# Side-chain choices for a ribokinase minibinder

The target is ribokinase.

Target sequence: MSCLVVIGSMTTDFVVNTVRPPQMGETIEGEQFETFFGGKGANQAVVAARLGAEVSMIGAVGDDTFGEEILANLTDCGVDTSGVKIIPDQSSGSAHITVVDGDNAIVIVLGANGDVEPQLIAEADELLADVTCILLQNELPVEVVEYVIDYCHQRNITLLYDPAPAREISIDLLEKVDYLTPNETEFSVLFPEQTISDALANYPNQLIVTLGDKGVKYHDGTEIVHVPAPTIDKVVDSTGAGDTFNGALAVQLSKGKTLKEAIRFASAAAALSVTKRGAQTGAPTEQEVNVQLAQDH

Starting minibinder: SLSPRAFAVAIYITMAAMLRAEGASEEELEYFRREYEALLEKYGGVDTEENLNRFSRDLYRVFDAMLRELRARR

Here is the predicted structure of the unmutated complex.
């Protein structure tokens, strides 16, 4: 019943801490080095699977060591990877992150994520036959993102579109999306010259604006609803909070929860994710979220 | 915003750090540095996004080959 499909990116994130940022043409020695599994697609799939959903991934990895490790990690997390294409003679996607005193510079190398084509979705009929919700983000080529929006609209498949990272998209395409979850920055790109309140009123039960520690706003068809975020004592790592929100939201909607219930659950899940390091390793269980919800009101 | 050349430097730094963490010798790290420098020259100092993409793909192939060799001798 809760058959979710995530169409999106998969990466290995390489993180180096340095005492200062390198200047152009300079090489400096890094102090600490870590890797994380990343990519908004993979993050949202892992979140959904950890919350108990049946999840399949559609995307691409390279034929390199990192592609092998990405697929193994997804499988270990309970994600079905049969829809992931291995692109010959291509690297897997990666993020190259240099951190200085908590500030970072991020370089994304799309790798195989940039080789995803609409044909991959068109050939996935068996995976998509019984899908209850598709999750989509902005880390695949624009042509693919637009194809998926049209694909879902024409087939009445529920689409949760996380418009991250920020990218312009036509209003005609946005209106084909069942749920749209920008943060404030992404909202400003999608709806220039509009206030959040005005845009929410135009897109009831569709536009859901995340506000970080201030929670979430949406219009329920009658009024703007503000769902506050749970209070968290200590933030360890806010990376992946948006992916946790979207993964959790999709799971709850696929279970037939009301939008208000689903947003409240997803907000609590996102808040819990920031108490642990890593976007995927920080993803909460359903029980952890339910405990948090019982404590907050 | 970072130039394409600055992106190339950031990519190299993280890859070199990983090779060192995986046990690369100083000679192996010097080899990787020489490959990086050769690719910078091959792609005109990486002055465009297109050249950055080509540079990154080629550097990643060198990096992955070295990583596989390092892990195979564990």
């Amino acid at each position: 019943m809760s058959c979710l499909v995530v169409i999106g990116s998969m990466t290995t994130d390489f993180v180096v801490n340095t005492v200062r940022p390198p200047q152009m043409g300079e090489t400096i020695e890094g102090e600490q080095f870590e890797t994380f599994f990343g990519g908004k697609g993979a993050n949202q799939a892992v979140v959904a699977a950890r919350l108990g959903a049946e999840v399949s991934m559609i995307g691409a990895v390279g034929d390199d060591t990192f592609g092998e490790e990405i697929l193994a990690n997804l499988t270990d997390c309970g994600v079905d990877t049969s829809g992931v294409k291995i692109i010959p003679d291509q690297s897997s996607g990666s993020a190259h992150i240099t951190v200085v005193d908590g500030d970072n510079a991020i370089v994304i190398v799309l790798g195989a994520n940039g080789d995803v084509e609409p044909q991959l979705i068109a050939e996935a009929d068996e995976l998509l036959a019984d899908v209850t919700c598709i999750l989509l983000q902005n880390e695949l080529p624009v042509e693919v993102v637009e194809y998926v929006i049209d694909y879902c609209h024409q087939r009445n498949i529920t689409l949760l579109y996380d418009p991250a990272p920020a990218r312009e998209i036509s209003i005609d395409l946005l209106e084909k999306v069942d749920y749209l979850t920008p943060n404030e920055t992404e909202f400003s790109v999608l709806f220039p010259e509009q206030t959040i309140s005005d845009a929410l009123a135009n897109y009831p039960n569709q536009l859901i604006v995340t506000l970080g520690d201030k929670g979430v706003k949406y219009h329920d068809g009658t009024e703007i609803v503000h769902v506050p975020a749970p209070t968290i004592d200590k933030v360890v790592d806010s990376t992946g909070a948006g992916d946790t929100f979207n993964g959790a939201l999709a799971v709850q909607l696929s279970k037939g929860k009301t939008l208000k219930e689903a947003i409240r659950f997803a907000s609590a899940a996102a808040a819990l994710s920031v108490t642990k390091r890593g976007a995927q390793t920080g993803a909460p269980t359903e029980q952890e979220v339910n405990v948090q919800l019982a404590q907050d009101h | 915003s970072l130039s394409p050349r600055a992106f190339a430097v950031a990519i190299y730094i993280t890859m070199a750090a990983m090779l060192r963490a995986e046990g690369a010798s100083e000679e192996e790290l010097e080899y990787f540095r020489r490959e990086y420098e050769a690719l910078l020259e091959k792609y005109g100092g990486v002055d465009t996004e297109e050249n950055l993409n080509r540079f990154s793909r080629d550097l990643y192939r060198v990096f992955d080959a070295m990583l596989r060799e390092l892990r195979a001798r564990r």

All structures and binding outcomes here are computed predictions, and experiments could tell a different story.

## Helix 1 on the strands, helix 3 near target Phe66

Q: What does p.Ala10Ile do in the binder's helix 1?

A: This mutant is a better predicted binder and becomes the best design so far. Ala10 touches only target Val107, while isoleucine also reaches target His96 and Thr98. The larger, branched side chain probably fills space over the strands that a methyl group leaves empty.

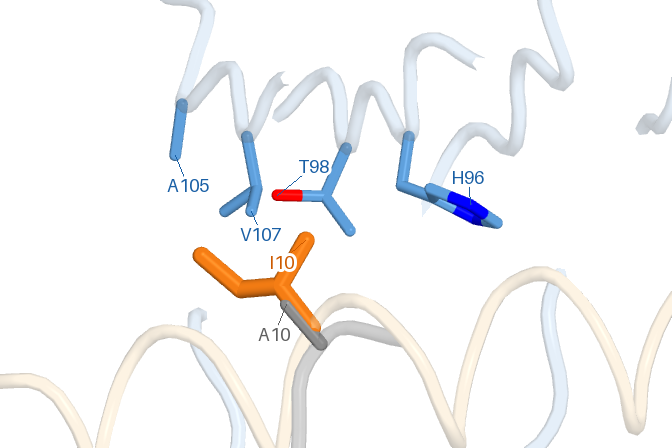
The p.Ala10Ile site, with the old side chain gray, the new one orange, and target His96, Thr98, Ala105 and Val107 blue. The close-ups each come from a single predicted structure, whose polar contacts are dashed; the description keeps to bonds found in a majority of the models.

Q: What follows from reversing a charge in helix 3 with p.Asp64Lys?

A: The result is a far poorer predicted binder, so aspartate stays. Binder Asp64 lies against the target's own Asp64 and hydrogen-bonds to target Thr65, including its backbone. The mutant cannot be placed reliably, so its contacts are unknown. Lysine plausibly fails because it cannot accept hydrogen bonds as aspartate does.

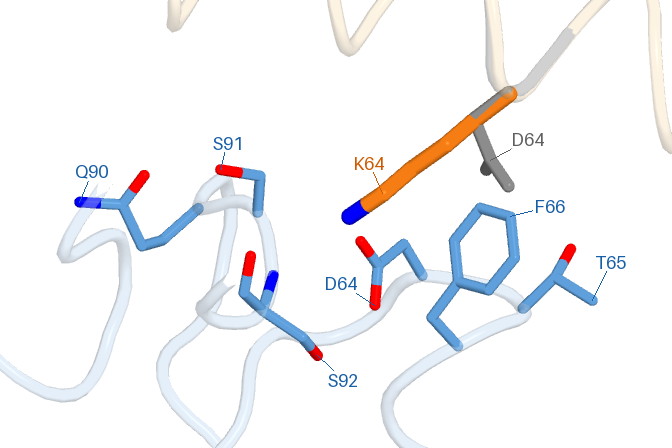
The p.Asp64Lys mutant laid onto the earlier design's pose, near target Asp64, Thr65 and Phe66.

Q: How does p.Phe7Gln, an amide for a ring, fare in helix 1?

A: It is a far better predicted binder, and the edit is carried forward. Both side chains touch target Val107, and binder Arg68 loses its salt bridge to target Glu68. These contacts do not explain the gain.

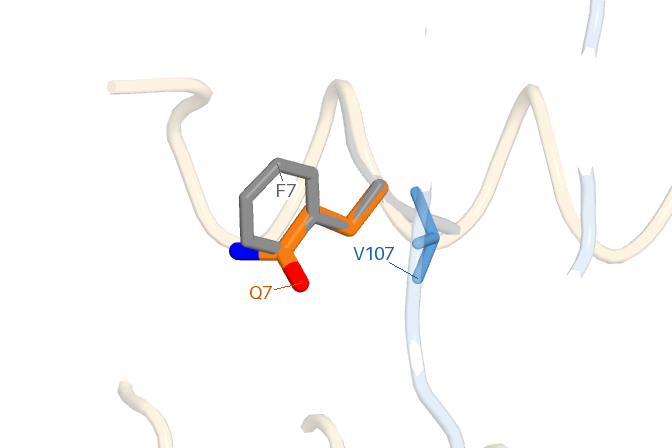
The p.Phe7Gln edit beside target Val107.

Q: What happens when p.Arg5Val and p.Met18Ile come together in helix 1?

A: The pair gives a poorer predicted binder and is dropped. Binder position 5 meets target Met24 either way. Ile18 keeps target Phe14 and Phe33 but loses Thr35 and Phe66, which the longer methionine reaches. Lost reach may be the cost, though neither edit is tested alone.

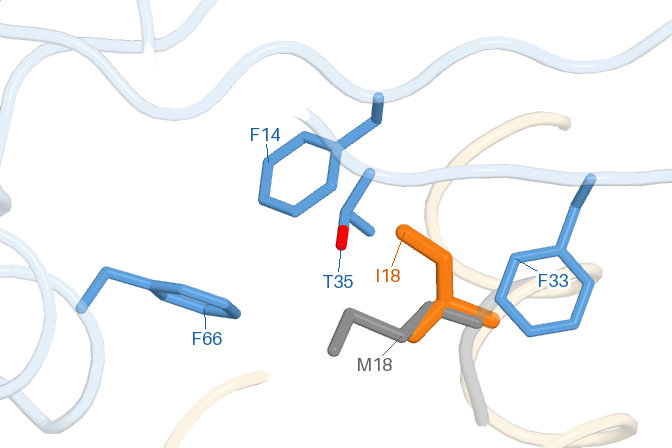
The p.Met18Ile edit among target Phe14, Phe33, Thr35 and Phe66.

Q: And p.Thr14Ile, in the middle of helix 1?

A: This is a far poorer predicted binder, so Thr14 remains. Threonine rests against target Val16 and His96 and hydrogen-bonds to that histidine. Isoleucine adds target Phe14, Ile97 and Thr98 but forfeits the bond, while binder Ile10 and Met15 lose touch with target His96. Its bulk may displace these neighbours.

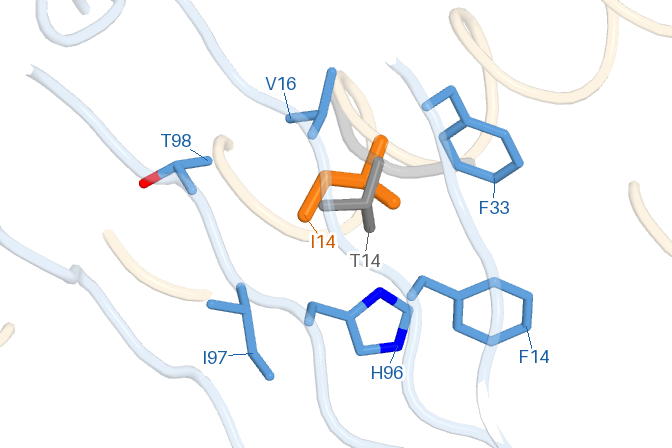
The p.Thr14Ile edit with target Phe14, Val16, His96, Ile97 and Thr98.

## Helix 3 and the target's phenylalanines

Q: What does adding a hydroxyl through p.Phe63Tyr do?

A: It makes a far poorer predicted binder and is set aside. Binder Phe63 contacts target Phe14 and Phe66, whereas tyrosine keeps only Phe66. Binder Met18 also loses target Phe66. The longer, polar-tipped ring probably fits this nonpolar patch badly.

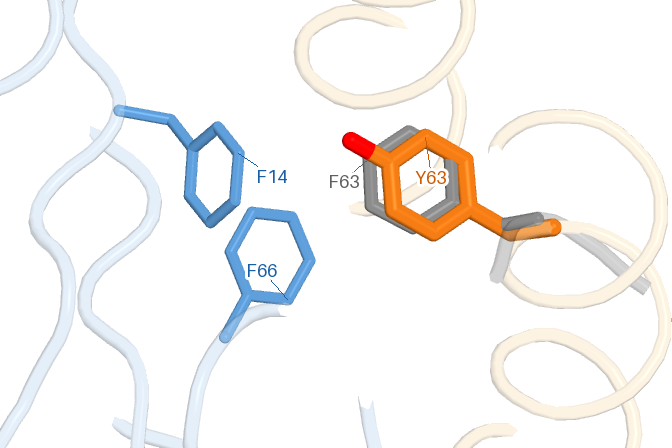
The p.Phe63Tyr edit beside target Phe14 and Phe66.

Q: One helical turn earlier, what about p.Tyr60Met?

A: Predicted binding is about the same, and Tyr60 is retained. Tyrosine touches target Phe66 and Ser91, and methionine only Ser91. The ring's contact with target Phe66 therefore seems dispensable.

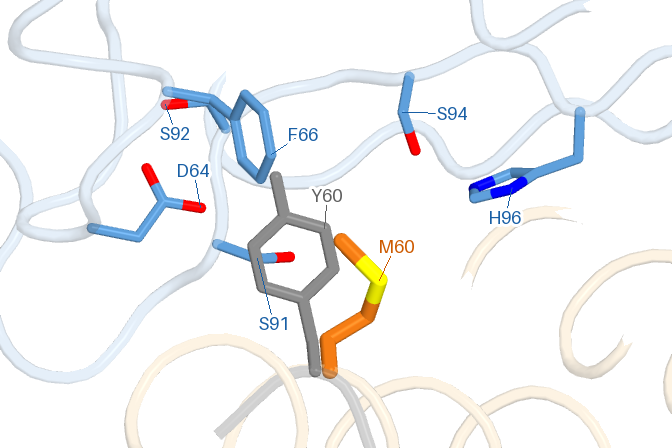
The p.Tyr60Met edit near target Asp64, Phe66 and Ser91.

Q: How do p.Phe63Leu and p.Leu67His fare together?

A: The mutant is a better predicted binder, and both edits join the best design so far. Leu63 preserves the contacts with target Phe14 and Phe66. His67 still lies against target Phe66 and adds a hydrogen bond to target Glu69, which leucine's side chain cannot make. Elsewhere, binder Arg20 gains a salt bridge to target Glu31, and binder Ser56 meets target Val109. Histidine may suit this border between a ring and an acid, but the credit cannot be divided between the edits.

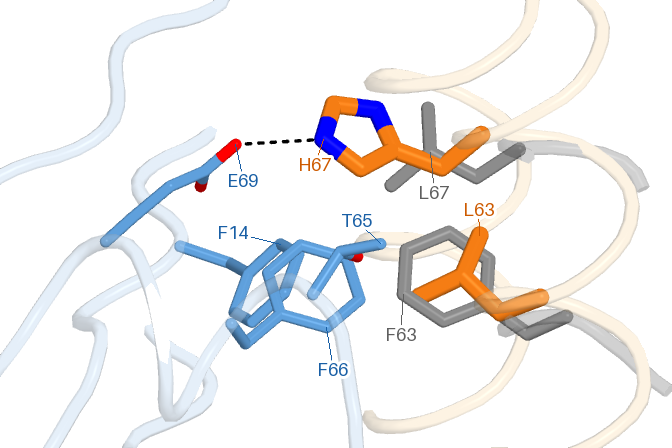
The p.Phe63Leu and p.Leu67His edits with target Phe14, Thr65, Phe66 and Glu69.

## The strand surface around target His96

Q: What if p.Thr14Val swaps a hydroxyl for a methyl in helix 1?

A: That yields a poorer predicted binder, and threonine stays. Valine, of nearly the same size, keeps target Val16 and His96 and adds Phe14, but cannot form the hydrogen bond. Both nonpolar replacements lose this bond, which suggests that the hydroxyl matters. Isoleucine's extra bulk may account for its larger penalty.

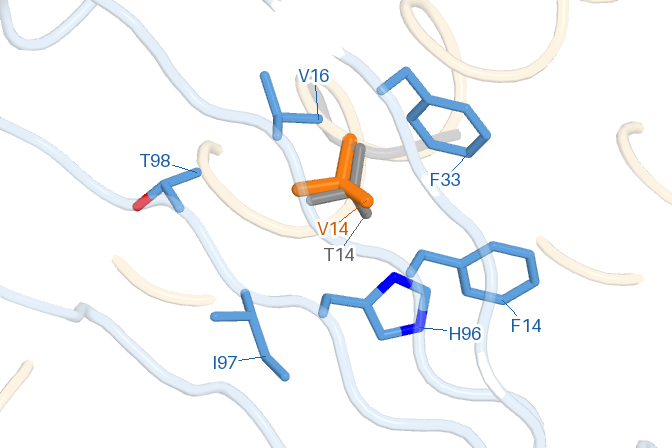
The p.Thr14Val edit facing target Phe14, Val16 and His96.

Q: What comes of placing a ring nearby with p.Ile11Phe?

A: The mutant is a poorer predicted binder and is not kept. Binder Ile11 spans target His96, Val107 and Val109. Phenylalanine gives up target Val107, and binder Ser56 parts from target Val109. A branched chain probably follows this surface more closely than a flat ring.

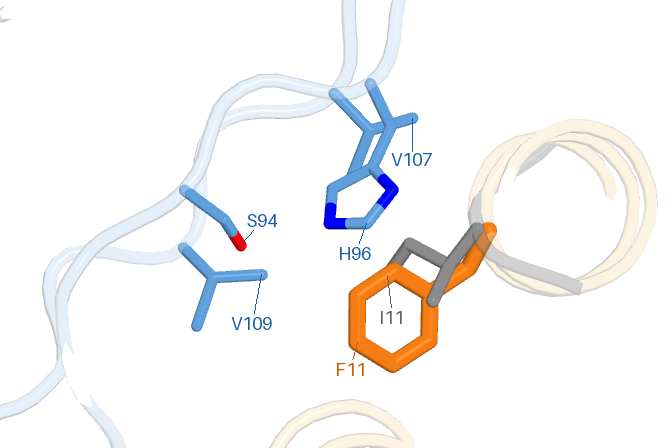
The p.Ile11Phe edit over target Ser94, His96, Val107 and Val109.

## The flanking loops and the nonpolar centre

Q: What do p.Ala21Leu in helix 1 and p.Arg57Tyr in helix 3 do jointly?

A: They make a poorer predicted binder, and neither is adopted. Binder position 21 touches target Phe33 before and after. Arg57 only grazes target Gln90, while tyrosine settles against target Asp89 and Gln90. Binder Arg61 loses its hydrogen bond to the backbone of target Asp89, and binder Arg20 loses its salt bridge. Tyrosine may disturb the loop contact, but the leucine could also be responsible.

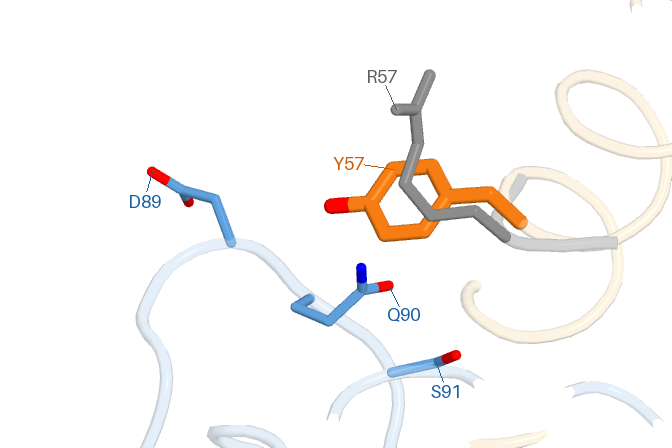
The p.Arg57Tyr edit beside target Asp89, Gln90 and Ser91.

Q: Near the start of helix 1, what about p.Pro4Met with p.Val9Leu?

A: This is a comparable predicted binder, leaving the best design so far unchanged. Binder position 4 has no lasting target contact in either form. Val9 touches target Met24, whereas leucine merely brushes target Pro22. Binder Arg20 again loses its salt bridge, here without evident cost, so that bridge seems to contribute little.

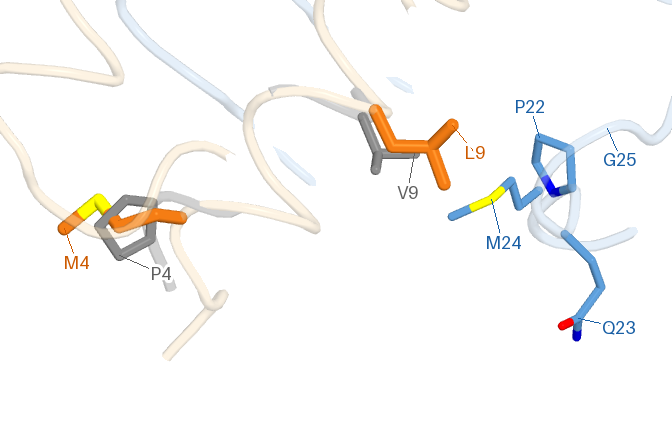
The p.Pro4Met and p.Val9Leu edits near target Pro22, Gln23, Met24 and Gly25.

Q: Back in helix 3, how does p.Leu63Ser fare?

A: It is a poorer predicted binder, so Leu63 stays. Leucine reaches target Phe14 and Phe66, while the small, polar serine holds no consistent contact. Binder Met15 now touches those rings, but binder Ile11 and Ser56 lose target Val109. This rearrangement apparently cannot replace a nonpolar side chain at 63.

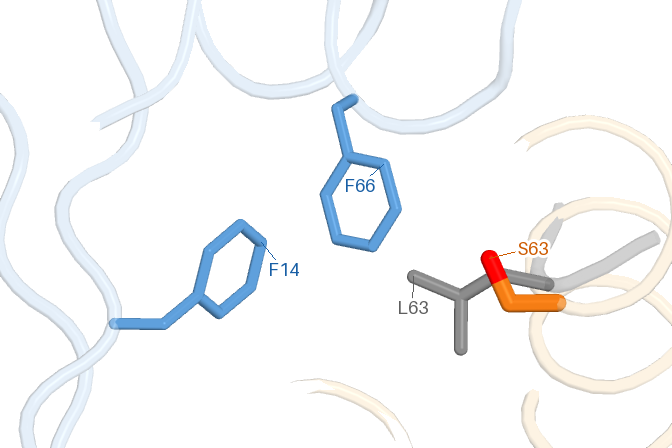
The p.Leu63Ser edit opposite target Phe14 and Phe66.

Q: What does p.Tyr36Gln do in helix 2?

A: Predicted binding hardly changes, and the edit is left behind. Tyrosine skims target Gly25, while glutamine contacts target Met24, as binder Leu40 now does too. Extra contact with this loop appears to bring little.

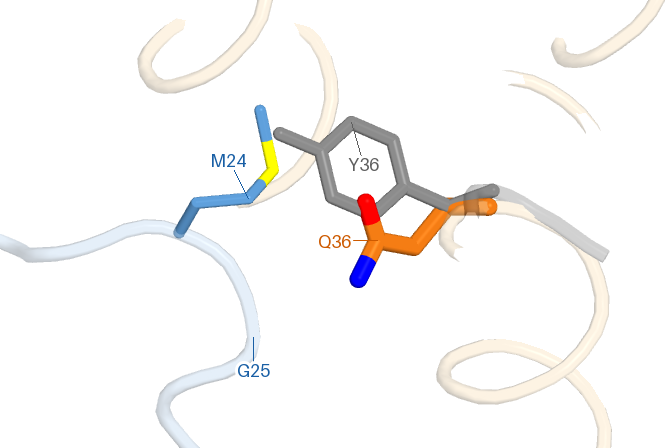
The p.Tyr36Gln edit beside target Met24 and Gly25.

Q: What happens with p.Met15Arg in helix 1 and p.Leu63Met in helix 3?

A: The outcome is a far poorer predicted binder, and both edits are discarded. Arg15 keeps methionine's contact with target His96, while Met63 holds target Phe66 but loses Phe14. Binder Ile11 and Ser56 also lose target Val109. A charge beside the nonpolar centre, a looser fit at 63, or both could be the cause.

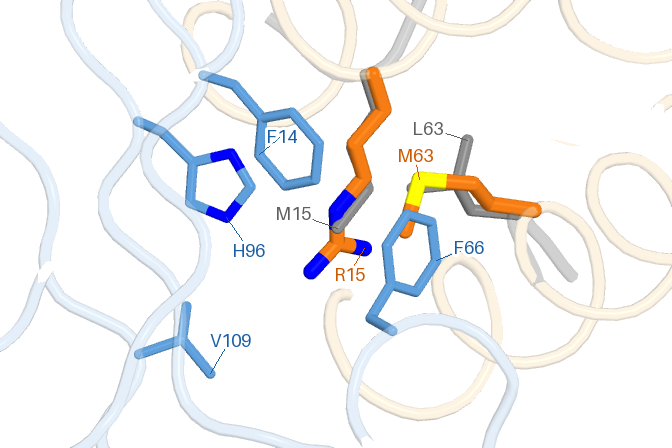
The p.Met15Arg and p.Leu63Met edits with target Phe14, Phe66, His96 and Val109.

Q: How does p.Ala6Phe fare, early in helix 1?

A: The mutant is a similar predicted binder, and Ala6 remains. Alanine makes no stable target contact, whereas phenylalanine reaches target Pro22. Aromatic rings often pair well with proline, but this contact brings no clear benefit.

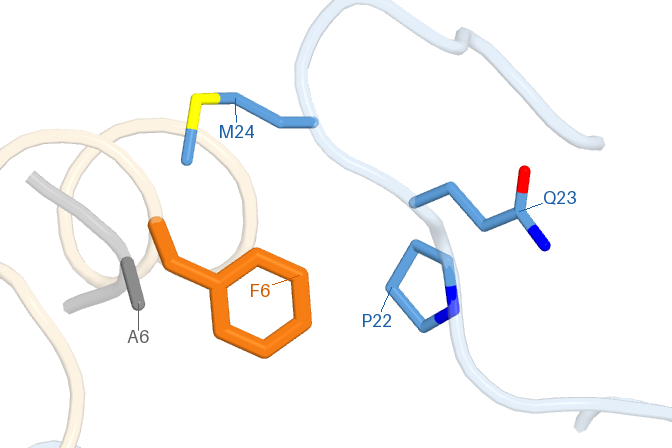
The p.Ala6Phe edit near target Pro22, Gln23 and Met24.

## The whole interface

The best design in the series carries p.Phe7Gln, p.Ala10Ile, p.Phe63Leu and p.Leu67His. It is a far better predicted binder than the start, and its interface is modelled with confidence.

Final sequence: SLSPRAQAVIIYITMAAMLRAEGASEEELEYFRREYEALLEKYGGVDTEENLNRFSRDLYRVLDAMHRELRARR

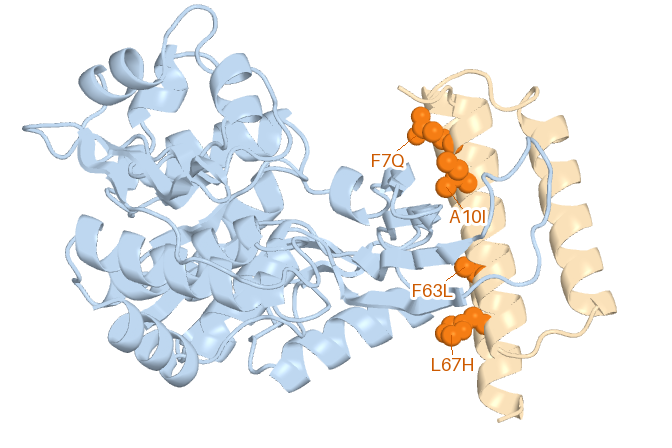
The final complex, with the target pale blue, the binder pale orange, and side chains that differ from the start as orange spheres.

On helix 1, the predictions favor branched nonpolar side chains at binder positions 10 and 11, over target His96 and Val107, and a small hydrogen-bonding threonine at 14. They strongly prefer glutamine to phenylalanine at 7, for unclear reasons. Flexible methionines at 15 and 18 seem worth keeping, although that evidence comes from paired edits.

On helix 3, they favor aspartate at 64, hydrogen-bonded to target Thr65, and a nonpolar residue at 63 that reaches both target Phe14 and Phe66. Leucine there does best, in combination with a histidine at 67 that bonds to target Glu69.

The predictions argue against removing the hydroxyl at binder position 14, and against phenylalanine at 11, tyrosine or serine at 63, and lysine at 64. They offer little reward for added contact with the target loop from Pro22 to Gly25.